Biochemist: The target is a putative toxin-antitoxin system toxin component of the PIN family, from Chloroflexota.

Target sequence: MTRAVLDTNVWIGAILRFGAAHQLYLRAEAGDYTAVASHPILHEIVRTLRAYFNLPDESTYEWWLRLVGLCDVIQVTSLLNVVERDPDDNKFIECALDGHCKYVVSQDGDLLELGSYAGIQIIKLGRFLRLLESAS

Starting binder: DERRFSEIAEAMMERLSDEEFERLGERLARGMDEASEDEEEDEVFVRIINAFIRVAKRRRARRGDDDDDDDQ

Predicted structure:
């Protein structure tokens, strides 16, 4: 089973709009891959929805429950400093490493420029969707 | 490229007034009203989300709001 970390902004895109990012949420729900997350990632999603997009608290809580139930939520013990320009982004690589993921899915230039780390590939959401489609 | 896109988008957003920036956030939050099957538009949407969040964090830091101020 393919295991991948979606970065926070891919999750926000999936929550706010019925498009390609939302299709990644639906495919995880269908069991086409395992979405791996950590508490720091989930907390960032909730904080972002509430603080920057003013999503109603009830809707935000419903998404929290959906994501906690959907994702393989792992405890991260690795501490990395491989994304120098934005240290907050290291949590996605740490989660992917400790969660035994093949991919980190992101549209962020700093993450994408890293390209890979320890066999983990950092790819765009459209490419990940196509990989899932061809595996079906 | 993705970094150049983000830099340009952030620069444009930094020039907005607080009111204009808040309206942009409301517009982005309503993105759920339009379904899209265009993969490239959704990739751009996620990059715009990224830029917006980065600018929002900087604006919040300039105001000194570290404690979940509910002005929003």
């Amino acid at each position: 089973m393919t295991r991948a970390v979606l970065d926070t902004n891919v999750w926000i895109g999936a929550i706010l709009r019925f498009g390609a990012a939302h299709q990644l949420y639906l495919r995880a729900e269908a069991g086409d891959y395992t979405a791996v997350a950590s508490h720091p990632i989930l907390h960032e999603i909730v904080r972002t929805l509430r603080a920057y997009f003013n999503l109603p608290d009830e809707s935000t809580y419903e998404w929290w429950l959906r994501l906690v139930g959907l994702c393989d939520v792992i405890q991260v013990t690795s501490l990395l400093n491989v994304v120098e320009r934005d240290p907050d982004d290291n949590k996605f690589i740490e989660c992917a490493l400790d969660g035994h993921c093949k991919y980190v899915v992101s549209q962020d230039g700093d993450l994408l420029e890293l390209g890979s780390y320890a066999g983990i590939q950092i790819i765009k959401l459209g490419r990940f969707l196509r990989l899932l489609e061809s595996a079906s | 490229d993705e970094r150049r896109f983000s830099e340009i988008a952030e620069a444009m957003m930094e020039r907005l007034s607080d009111e204009e920036f808040e309206r942009l956030g409301e517009r982005l939050a309503r993105g759920m009203d339009e379904a899209s099957e265009d993969e490239e538009e959704d990739e751009v949407f996620v990059r715009i989300i990224n830029a917006f969040i980065r600018v929002a964090k900087r604006r919040r830091a300039r105001r000194g709001d570290d404690d979940d101020d509910d002005d929003q």

Structural biologist: All structures and binding effects here are computed from modelled interfaces, not measured.

Biochemist: True or false: E39F, in the binder's third helix, would cost it some binding.

Structural biologist: True, binding is predicted to drop, so we keep the starting design. An aromatic ring replaces an acid, but neither version docks convincingly, so contacts cannot say why.

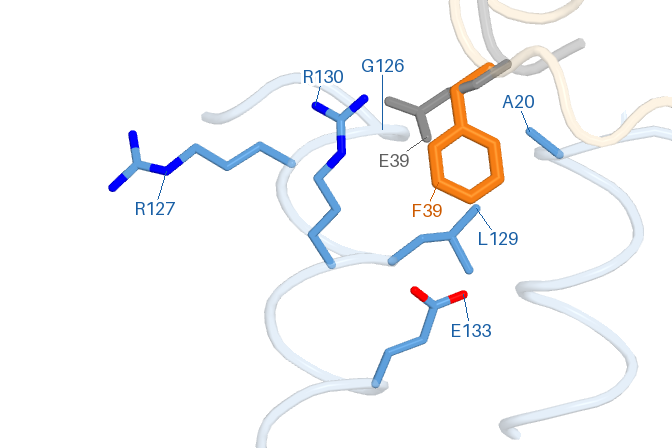
E39F near target A20, L129 and R130, with the old side chain gray, the new one orange and target residues blue. Each close-up shows one of several predicted models, with close polar atoms joined by dashes; the text counts only contacts that most of the models share.

Biochemist: Should N50D, in the same helix, keep, gain or lose binding?

Structural biologist: It is expected to keep it. The substitution adds negative charge with little change in shape, and the binder's placement remains uncertain. N50 stays.

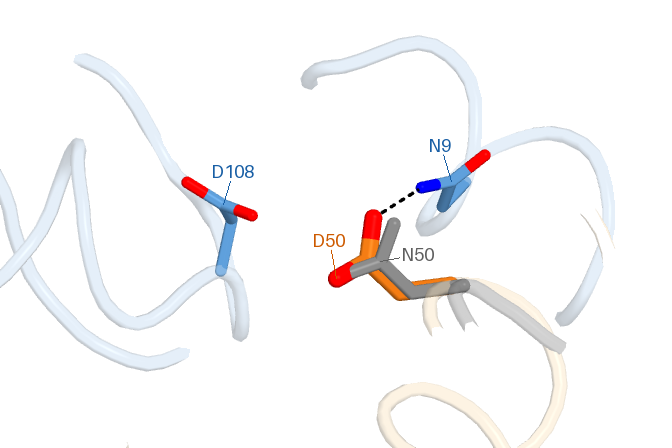
N50D with target N9 and D108.

Biochemist: Consider F45G/F52M. Does it raise, lower or preserve binding?

Structural biologist: It lowers predicted binding. Helix 3 loses two aromatic rings, and glycine may loosen it, but without a reliable pose that is only inference.

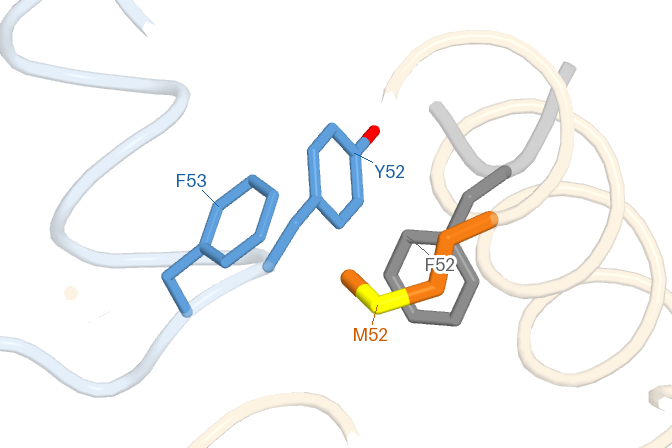
F52M with target Y52 and F53.

Biochemist: Is E43N a gain-of-affinity substitution?

Structural biologist: No, predicted affinity falls. A helix 3 acid becomes a shorter, neutral amide, with no trustworthy contacts before or after to explain the loss.

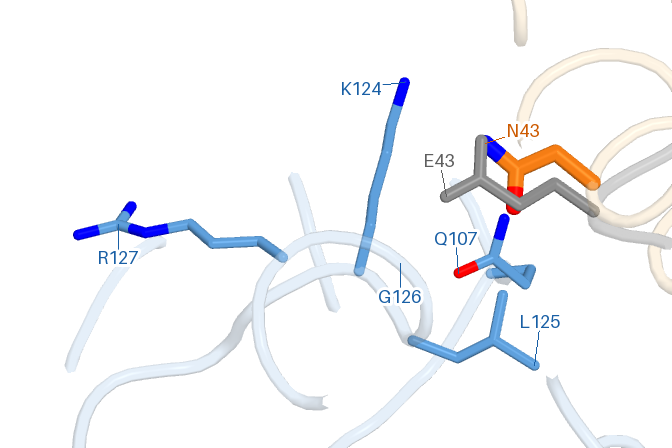
E43N with target Q107, L125 and G126.

Biochemist: How does I49N/A56Y fare against the running best?

Structural biologist: It is predicted to fare worse. Helix 3 trades a hydrophobic side chain for a polar one, and a small one for a bulky ring. Docking stays unresolved, and either could be responsible.

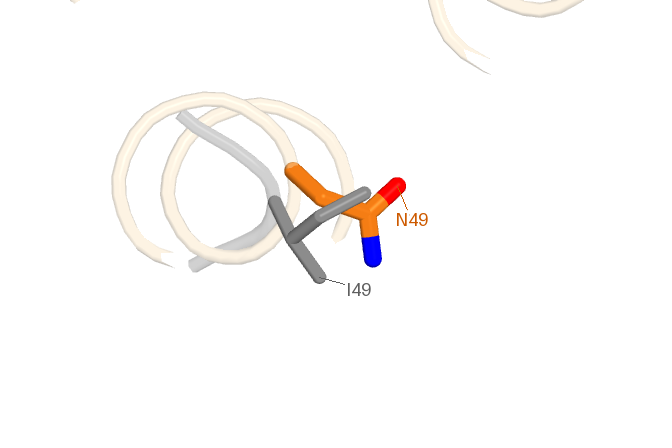
I49N, with the old binder laid onto the new pose and no target residue close enough to draw.

Biochemist: Would swapping in I53E/A56R improve our hit?

Structural biologist: No, it is a predicted setback. Two nonpolar positions in helix 3 become charged, perhaps spoiling a hydrophobic face, though there is no dependable pose to confirm it.

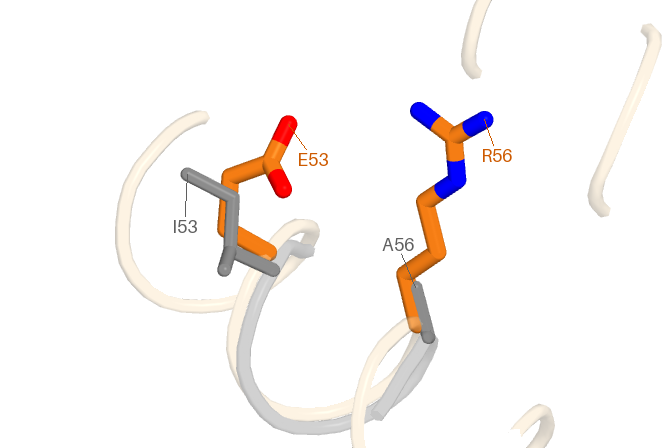
I53E/A56R, with the old binder laid onto the new pose and no target residue close enough to draw.

Biochemist: True or false: A35V, in the loop before helix 3, would cost binding.

Structural biologist: False; predicted binding is about the same. The larger side chain does not settle the binder's placement, and the starting design remains the running best.

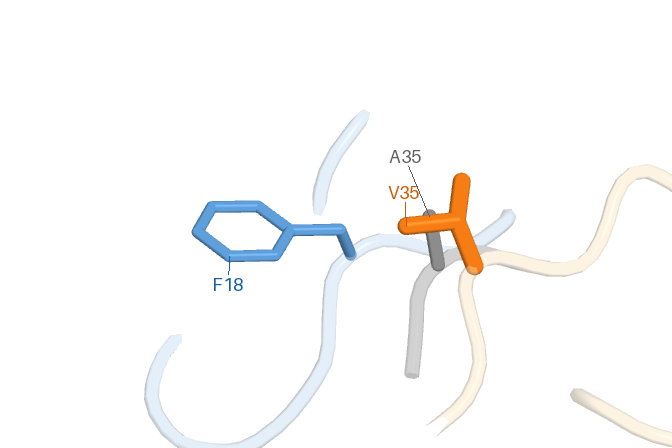
A35V with target F18.

Biochemist: Is E37P/E39V likely to keep, gain or lose binding?

Structural biologist: Likely to gain it, and this becomes the running best. The model now docks the binder with confidence: loop residue P37 lies against target R17 and G19, and V39 meets target A20. Proline may stiffen the loop, while compact valine may fit where phenylalanine does not. This round cannot separate their contributions.

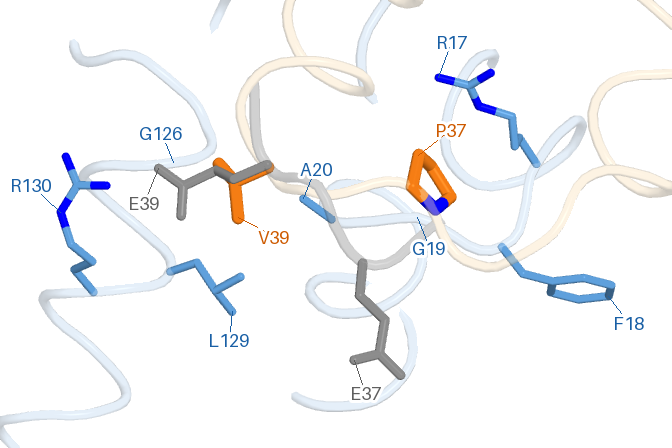
E37P/E39V with target R17, G19 and A20.

Biochemist: What does R60K, late in helix 3, do to binding?

Structural biologist: It roughly preserves it in the predictions. R60 hydrogen-bonds to the backbone of target A51 and leans on target Y52, whereas lysine only grazes Y52. That bond seems to matter little, though R60 stays.

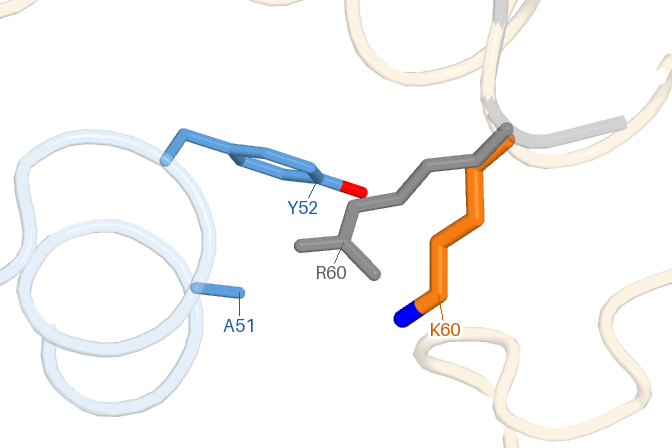
R60K with target A51 and Y52.

Biochemist: Does E34G/R47P gain affinity?

Structural biologist: No, predicted affinity falls sharply, and the pose becomes unreliable. In the running best, loop residue E34 forms a salt bridge with target R17, and R47 rests against target Q107. Glycine removes that acid, and proline probably disrupts helix 3. Either could do the damage.

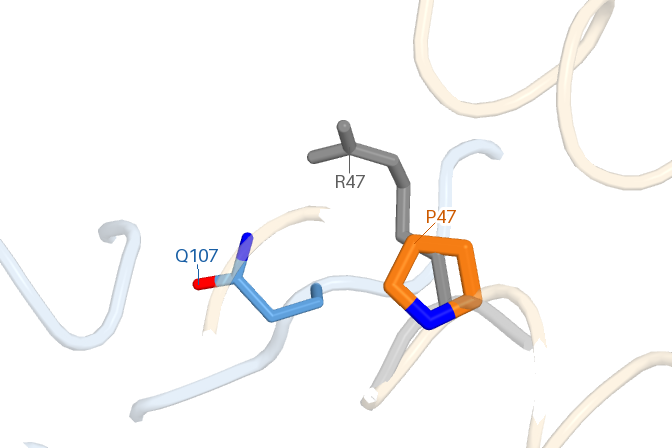
R47P with target Q107.

Biochemist: How does V46N/D70E compare?

Structural biologist: Far worse in the predictions, with no clear docking left. V46, in helix 3, nestles among target N9, V10, Q107 and L125, while D70, in the tail, makes no lasting contact. I suspect that partly hydrophobic site rejects a polar amide, but V46N is not tested alone.

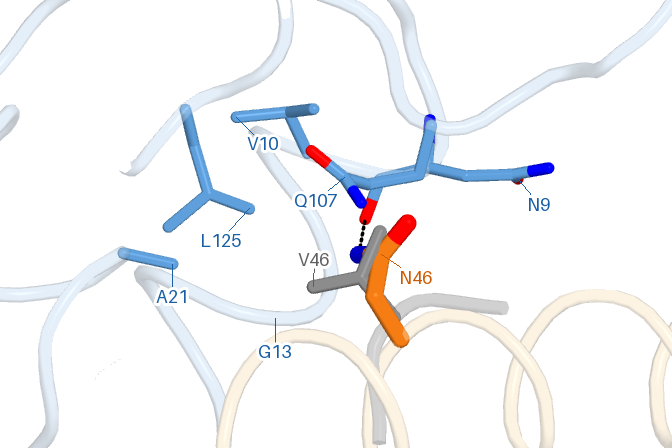
V46N with target N9, V10, Q107 and L125.

Biochemist: Would switching to L28F, in helix 2, be an improvement?

Structural biologist: No, a predicted setback. L28 sits against target F53, and with phenylalanine the pose is no longer dependable. The larger, rigid ring may crowd that spot.

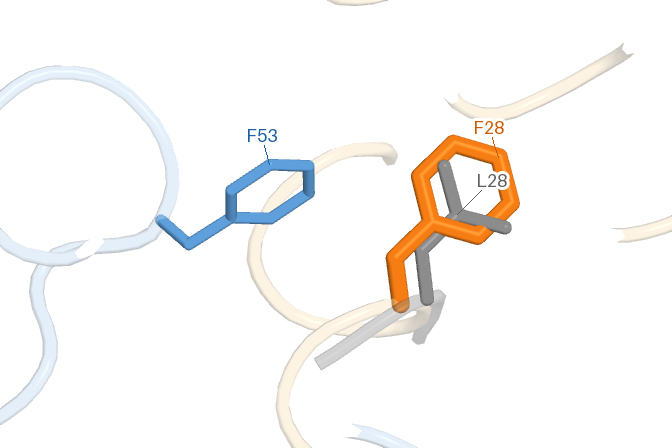
L28F with target F53.

Biochemist: True or false: R47M would cost binding.

Structural biologist: False; the predicted gain is large, and M47 joins P37 and V39 in the running best. Both arginine and methionine lie against target Q107, so the contacts alone do not explain it. Perhaps this position prefers an uncharged, flexible side chain that, unlike proline, supports the helix.

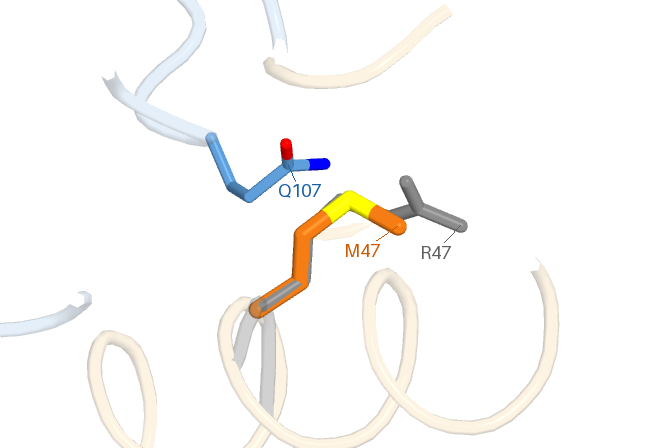
R47M with target Q107.

Biochemist: Should E2D/E7R, in helix 1, keep, gain or lose binding?

Structural biologist: It is expected to lose some. D2 retains the salt bridge to target K124 but lacks E2's contact with target L112, plausibly because it is shorter. E7 brushes target R85, while the like-charged R7 has no stable contact. Binder R3 also shifts from target R85 to G109, and binder M32 leaves target R17. Neither substitution can be singled out.

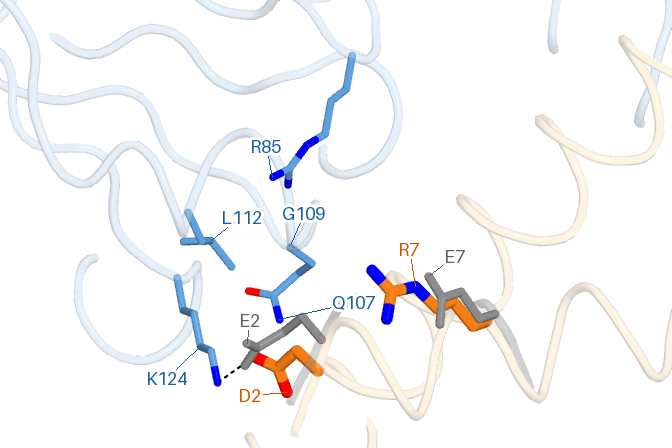
E2D/E7R with target R85, L112 and K124.

Biochemist: Consider R60K again, now alongside M47. Does it raise, lower or preserve binding?

Structural biologist: It preserves predicted binding. Arginine rests on target Y52, while lysine only skims target A51 and Y52. The position appears to tolerate either, and R60 stays.

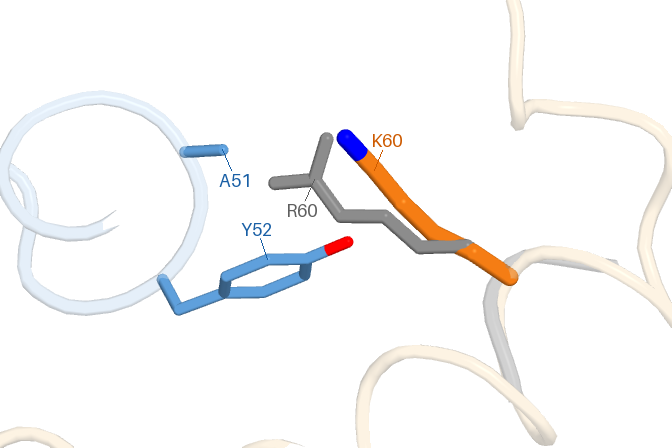
R60K with target A51 and Y52.

Biochemist: Is L28I a gain-of-affinity substitution?

Structural biologist: Yes, predicted affinity improves, and I28 is carried forward. Like leucine, it contacts target F53. Its different branching may fit better without phenylalanine's bulk. Still, binder N50 no longer presses against target N9, nor binder F52 against target Y52, so the contacts give no clear reason for the gain.

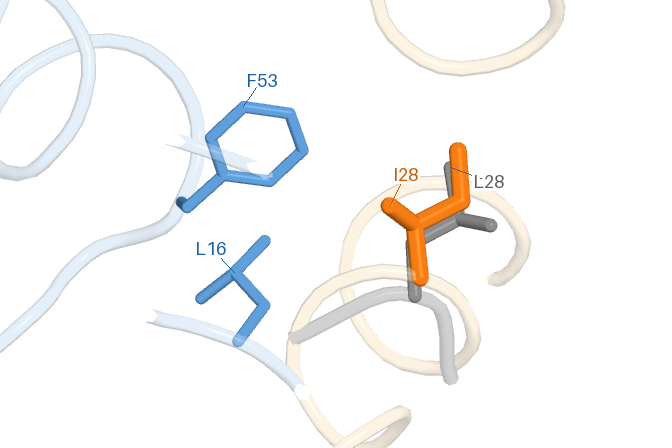
L28I with target L16 and F53.

Biochemist: Which design is best overall?

Structural biologist: The one carrying L28I/E37P/E39V/R47M. It has a confidently modelled interface and far better predicted binding than the start.

Final binder: DERRFSEIAEAMMERLSDEEFERLGERIARGMDEASPDVEEDEVFVMIINAFIRVAKRRRARRGDDDDDDDQ

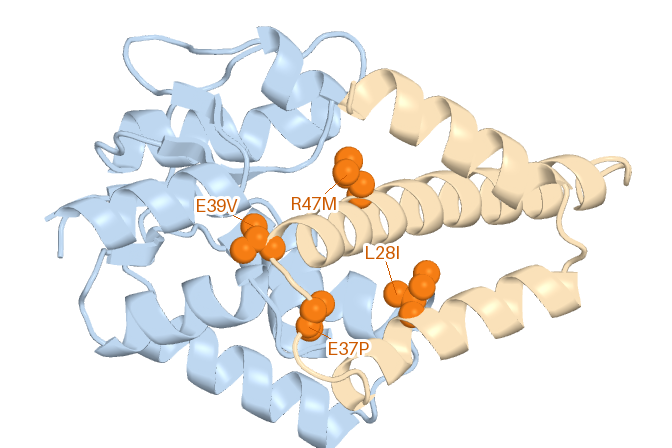
The whole final complex, with the target pale blue, the binder pale orange and side chains that differ from the start as orange spheres.

Biochemist: What does this target want from a binder?

Structural biologist: The predictions favor a hydrophobic face on helix 3. Binder F45 covers target G13, L16 and R17, while V46 sits by target V10 and L125. Binder I49, F52 and I53 gather around target F53, joined by I28 and A29 from helix 2, and binder A56 meets target Y52.

Polar partners border that face. Binder D42 pairs with target R17 and hydrogen-bonds to the backbone of A20 and A21. Binder E43 bonds to the backbone of target G126, and N50 to target N9. Binder R54 bridges to target D86, D108 and D110, while in helix 1, E2 pairs with target K124 and R3 with target E113. Several of these are never varied, so their importance is inferred.

At the binder positions that change, the predictions favor isoleucine at 28, proline at 37 together with valine at 39, and methionine at 47. Position 60 accepts arginine or lysine. They disfavor phenylalanine at 28 or 39 and asparagine at 43. On evidence from paired substitutions only, they also argue against putting glycine or proline within helix 3, or polar side chains at 46, 49 and 53.